# Stepwise edits to a nanobody against a Vagococcus acidifermentans PRD domain-containing protein

The target is a PRD domain-containing protein from Vagococcus acidifermentans.

Target sequence: MISNERRGIVDVHTQKAEILTNSPDREALEKTMSFIDGLLSEKDIKPTPVQYVVMMNHVNEMIKRSITQDRLPEFDLEMFADVSEESLGMAMQVVECIGKLSEEEGYLLSIHFETAKNN

Starting nanobody, numbered sequentially rather than by an antibody scheme: QVQLVESGGGLVQTGDSLRLSCAASGRLASALDMGWFRQAPGKERELVAAIRFIGGSTYYADFAKGRFTISRDNAKNMLYLRMSSLKPEDTAVYYCAAVPPDLPPQYWDELAYWGQGTQVTVSS

All structures and binding effects described here are computed, not measured.

Step 1. The binder receives isoleucine in place of Arg52 in CDR2 and tryptophan in place of Tyr107 in CDR3. All told, this variant is predicted to bind about as well as the starting design, which remains the running best. Neither residue at position 52 engages the target steadily. Trp107 trades a hydrogen bond to target Gln15 for packing against target Val10, Gln15, Val53 and Val54, and the loss and gain may cancel.

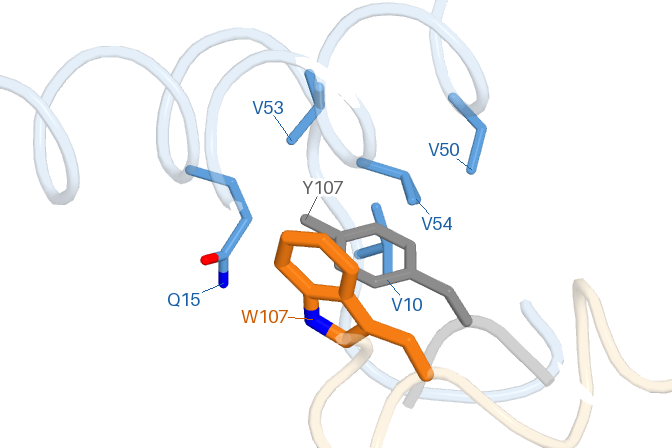
Tryptophan in place of Tyr107 near target Val10, Gln15, Val53 and Val54, with the old side chain gray, the new one orange and target residues blue. Here and below, any dashes link polar atoms that lie close in one sampled model; only those that persist from model to model count as bonds in the text.

Step 2. CDR3 takes threonine in place of Pro105 and phenylalanine in place of Tyr107. The edits spare predicted affinity and are not carried forward. Position 105 stays free of lasting contacts. Phe107 lacks the hydroxyl needed to bond to target Gln15 and instead rests against target Val10, Gln15 and Val53, apparently another even exchange.

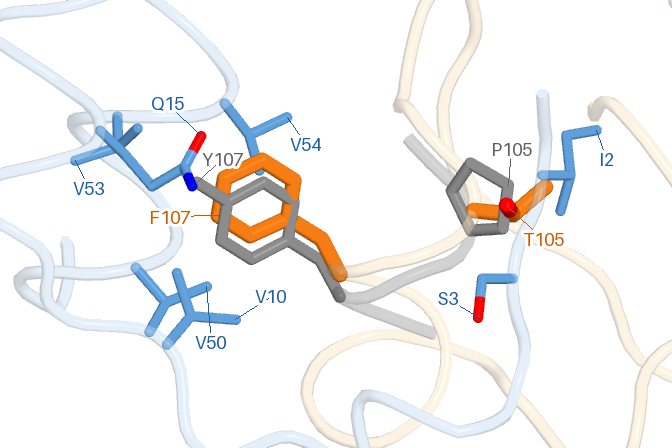
Phenylalanine in place of Tyr107 and threonine in place of Pro105, with target Val10, Gln15 and Val53.

Step 3. The edit is histidine in place of Tyr113 in CDR3. In modelled binding, this leaves the binder on par with the running best, which stands. Tyr113 only grazes target Thr115 and histidine makes no stable contact, so little seems to be at stake.

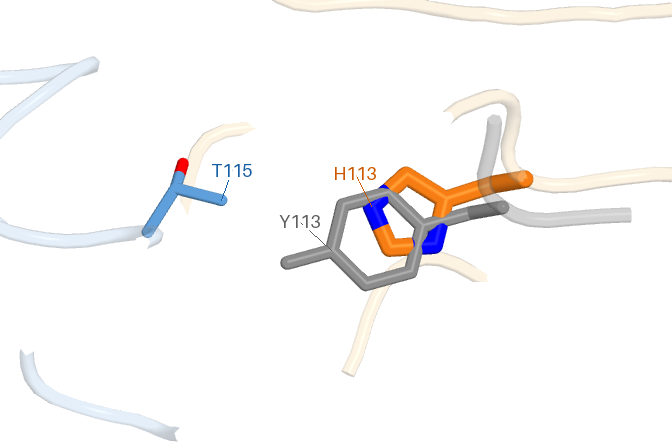
Histidine in place of Tyr113, with target Thr115.

Step 4. The binder takes aspartate in place of Ser30 in CDR1 and glycine in place of Pro105 in CDR3. Overall, the variant is predicted to bind more weakly, and it is dropped. Beforehand, Ser30 brushes target Met79 and Pro105 has no steady partner. The variant cannot be placed reliably on the target, so contacts do not explain the loss. A charge beside a nonpolar surface or a looser CDR3 could be responsible.

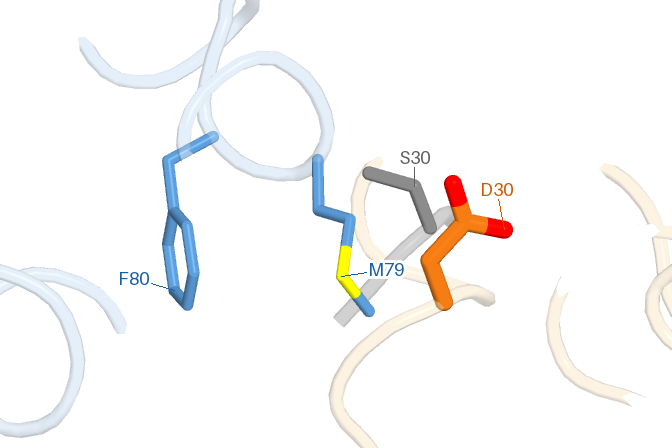
Aspartate in place of Ser30, with target Met79 and Phe80.

Step 5. The edits are valine in place of Ile54 in CDR2 and asparagine in place of Asp102 in CDR3. They leave computed affinity about the same and are not kept. The smaller valine still meets target Pro73, Phe75 and Leu108. Asn102 loses its packing against target His58 but retains the hydrogen bond, which suggests that a neutral polar group can serve here.

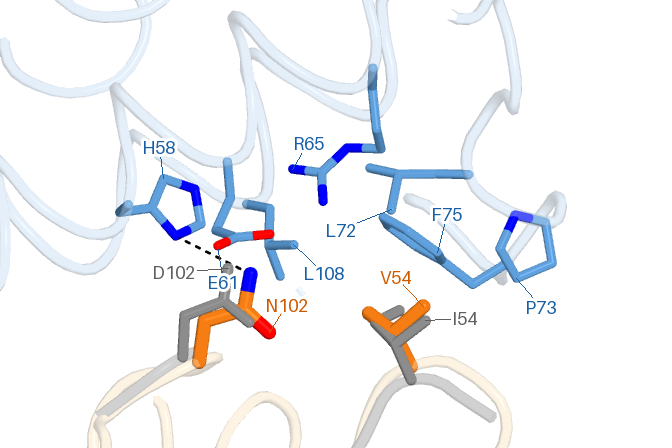
Valine in place of Ile54 and asparagine in place of Asp102, with target His58, Pro73, Phe75 and Leu108.

Step 6. Isoleucine in place of Arg52 is tested alone. In terms of binding, the variant is expected to match the running best, which is retained. Neither side chain at this CDR2 position holds a contact with the target, probably explaining why the charge is dispensable.

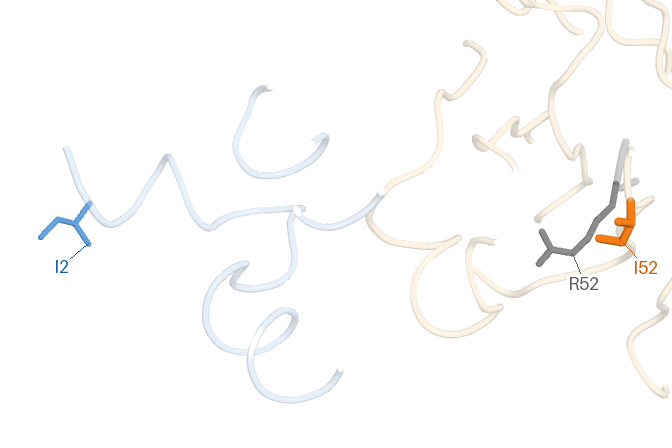
Isoleucine in place of Arg52, with target Ile2.

Step 7. CDR2 receives tyrosine in place of Arg52. All told, the variant is predicted to bind no differently, and it is set aside. Like arginine and isoleucine, the aromatic ring finds no lasting partner on the target.

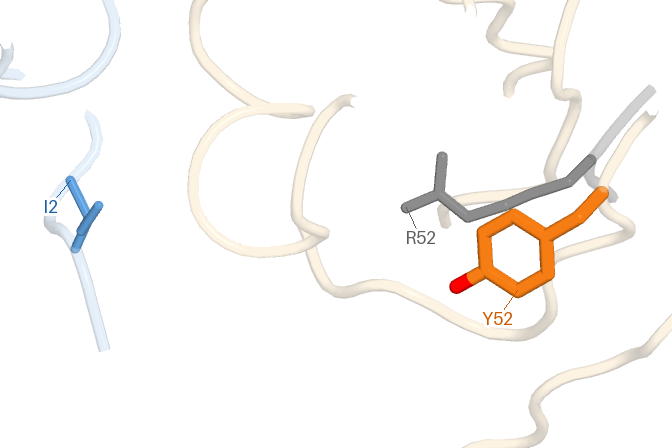
Tyrosine in place of Arg52, with target Ile2.

Step 8. The binder takes glycine in place of Arg27 in CDR1 and phenylalanine in place of Tyr59 in CDR2. The pair preserves predicted affinity and is not adopted. Arg27 forms a salt bridge with target Glu114 and a hydrogen bond to the backbone of target Asp82, whereas glycine only skims target Met79 and Asp82. Position 59 is unengaged either way. The binder shifts, bringing its Phe53 against target Phe75 and its Ile54 against target Leu72, which may compensate.

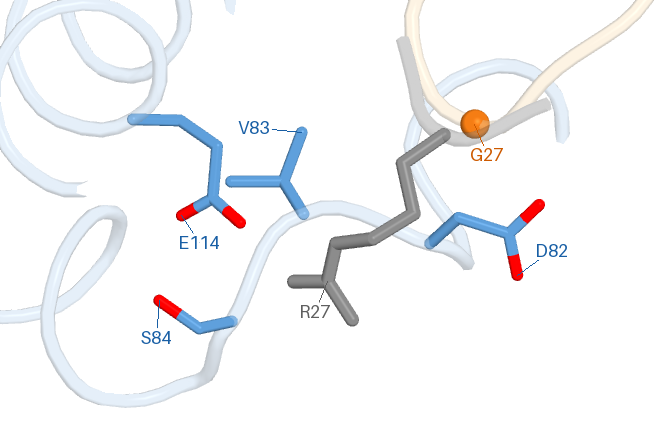
Glycine in place of Arg27, with target Asp82 and Glu114.

Step 9. CDR3 takes glutamate in place of Asp102 and glycine in place of Asp109. For modelled binding, the result is level with the running best, which stays. Glu102 keeps the hydrogen bonds to target Asn57 and His58 and adds a salt bridge to target Arg65, but lies near the negative charge of target Glu61. Gly109 gives up a salt bridge to target Arg7. These effects plausibly balance.

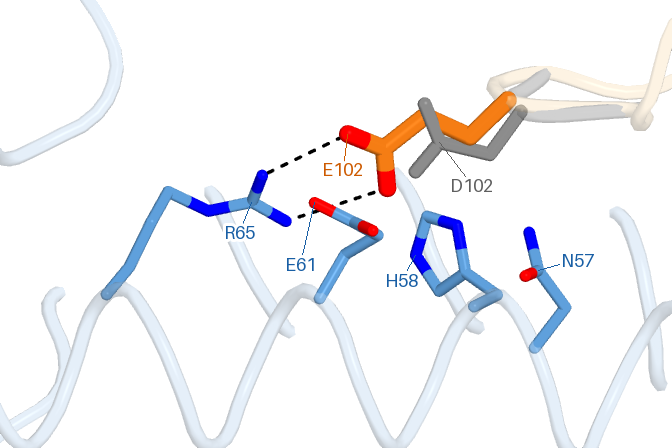
Glutamate in place of Asp102, with target Asn57, His58, Glu61 and Arg65.

Step 10. The edits are valine in place of Ile54 in CDR2 and isoleucine in place of Leu111 in CDR3. On balance, the variant is computed to bind much as before, and it is not kept. Valine again preserves the CDR2 packing. Binder position 111 loses target Gln51 but still lies against target Val50 and Val54, so similar aliphatic side chains appear to suffice.

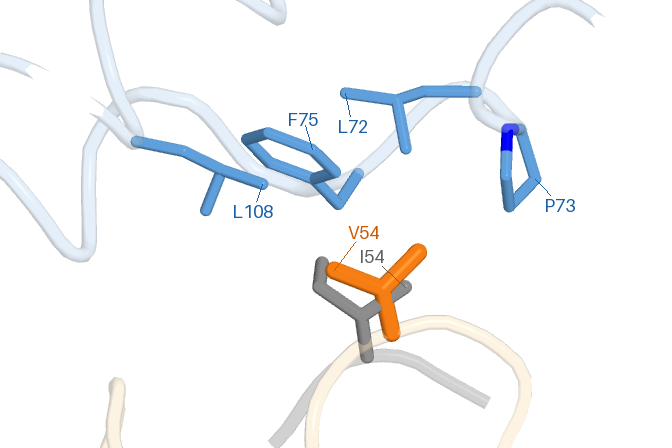
Valine in place of Ile54, with target Leu72, Pro73, Phe75 and Leu108.

Step 11. CDR3 receives leucine in place of Pro100 and valine in place of Asp109. The edits boost predicted affinity, and the variant becomes the running best. Pro100 makes only glancing contact with target Ile111, His112 and Thr115, while Leu100 settles against target Val54, His112 and Thr115. Val109 replaces the salt bridge to target Arg7 with packing. The binder also repositions: its Asp102 loses a backbone hydrogen bond to target Asn57, while its Asp102, Pro104 and Tyr107 gain packing. Leucine's longer reach is a likely contributor, but neither edit is tested alone.

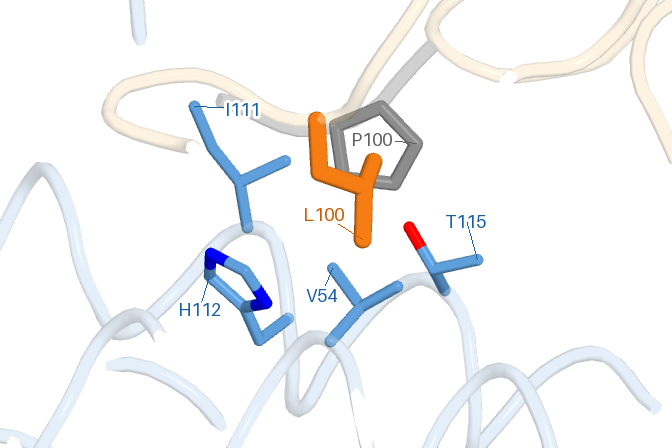
Leucine in place of Pro100, with target Val54, Ile111, His112 and Thr115.

Step 12. CDR3 takes tyrosine in place of Asp102 and leucine in place of Tyr107. In predicted binding, this makes the binder far inferior to the running best, and both edits are discarded. In the running best, Asp102 hydrogen-bonds to target His58 and forms a salt bridge with target Arg65, while Tyr107 lies against target Asn57. No dependable bound structure emerges for the variant. A bulky, neutral ring may fit poorly at position 102, though the leucine could also contribute.

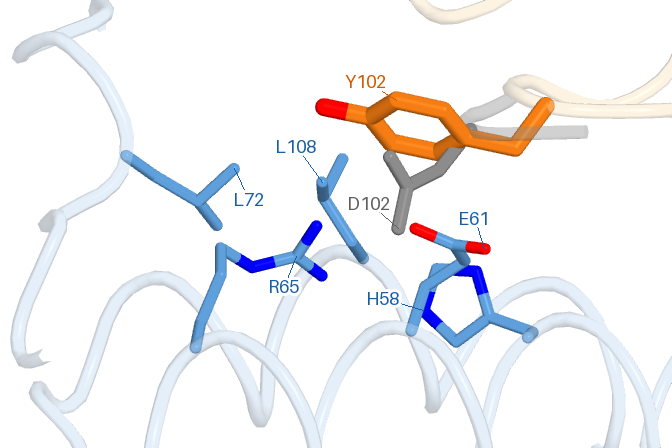
Tyrosine in place of Asp102, with target His58, Glu61 and Arg65.

Step 13. The binder receives phenylalanine in place of Leu28 in CDR1 and arginine in place of Gly55 in CDR2. All told, the variant is predicted to bind more strongly, and both edits are carried forward. Leu28 at this stage rests only on target Glu114, whereas the larger Phe28 also covers the nonpolar target residues Val83 and Ile111. Where glycine has no steady contact, Arg55 forms a salt bridge with target Asp70, hydrogen-bonds to the backbone of target Arg71 and lies along target Pro73. The binder shifts and nearby packing rearranges, so the gain could come from either edit or both.

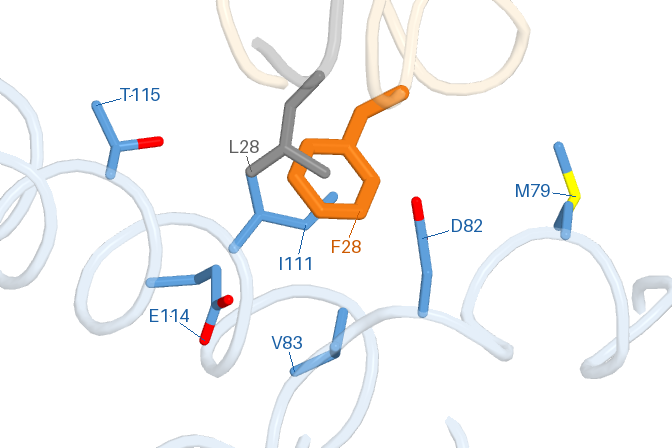
Phenylalanine in place of Leu28, with target Val83, Ile111 and Glu114.

Step 14. The edit is glutamine in place of Leu103 in CDR3. It raises computed affinity and joins the running best. Glutamine retains leucine's packing against target Val54 and Asn57, and adds hydrogen bonds to Asn57 and to the Val54 backbone. The gain belongs to this edit alone, probably because the amide satisfies polar groups that leucine can only cover.

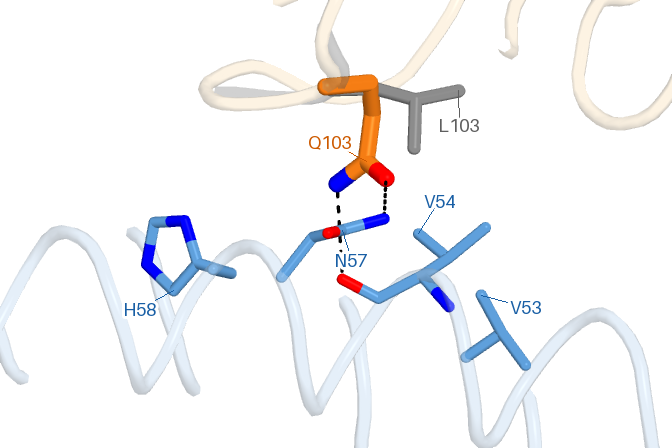
Glutamine in place of Leu103, with target Val53, Val54, Asn57 and His58.

Step 15. CDR3 takes tyrosine in place of Asp102 and asparagine in place of Gln106. In terms of binding, the variant is expected to fall far below the running best, and it is dropped. Tyr102 lies against target His58, Glu61 and Arg65, but the hydrogen bond to His58 and the salt bridge to Arg65 are gone. The binder moves, and its Pro101 leaves target Leu108. Position 106 has no stable contact before or after, making tyrosine the likelier cause.

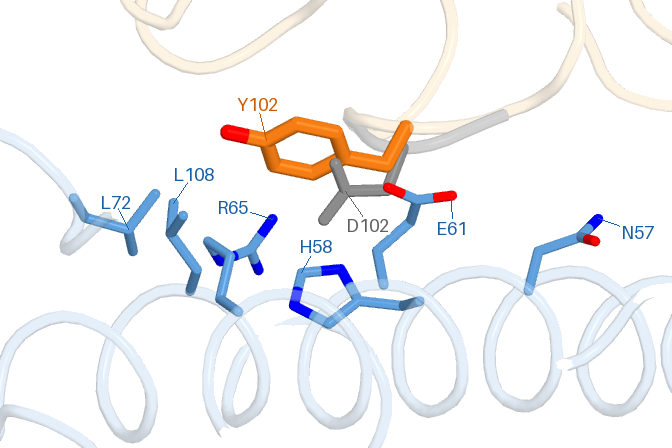
Tyrosine in place of Asp102, with target His58, Glu61, Arg65 and Leu108.

The best design overall comes from step 14 and is predicted to bind far more strongly than the start. It carries the new residues Phe28, Arg55, Leu100, Gln103 and Val109.

Final sequence: QVQLVESGGGLVQTGDSLRLSCAASGRFASALDMGWFRQAPGKERELVAAIRFIRGSTYYADFAKGRFTISRDNAKNMLYLRMSSLKPEDTAVYYCAAVLPDQPPQYWVELAYWGQGTQVTVSS

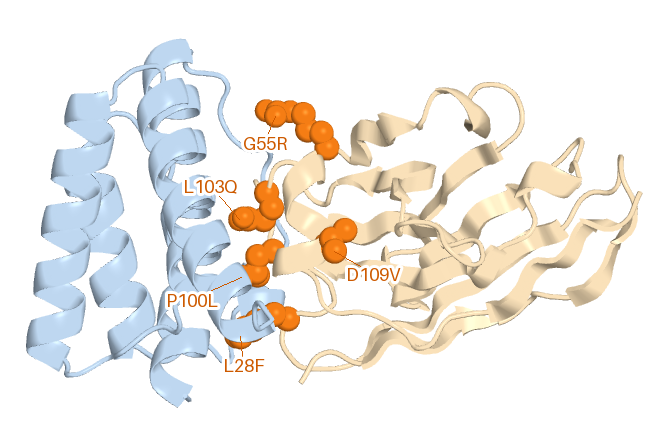
The final complex, with the target pale blue, the binder pale orange and side chains that differ from the start as orange spheres.

The predictions favor a binder that combines nonpolar packing with well-placed polar groups. In CDR1, they favor an aromatic residue at 28 against target Val83 and Ile111, next to Arg27, whose salt bridge to target Glu114 appears dispensable in the starting design. In CDR2, they favor nonpolar residues at 53 and 54 over target Leu72, Pro73, Phe75, Met79 and Leu108, and a long, positive side chain at 55 toward target Asp70. In CDR3, they favor aliphatic residues at 100 and 111 around target Val54, proline at 101 against target Leu108, and an amide at 103 facing target Asn57. Of the retained edits, only Gln103 is shown to help on its own.

At binder position 102, the predictions favor an acid or amide that hydrogen-bonds to target His58, with an acid also able to pair with target Arg65. They argue against tyrosine there, since both variants carrying it lose heavily, although each has a second edit. They also disfavor Asp30 combined with Gly105 in the binder, and show no benefit from the edits tried at its largely unengaged positions 52, 59 and 113.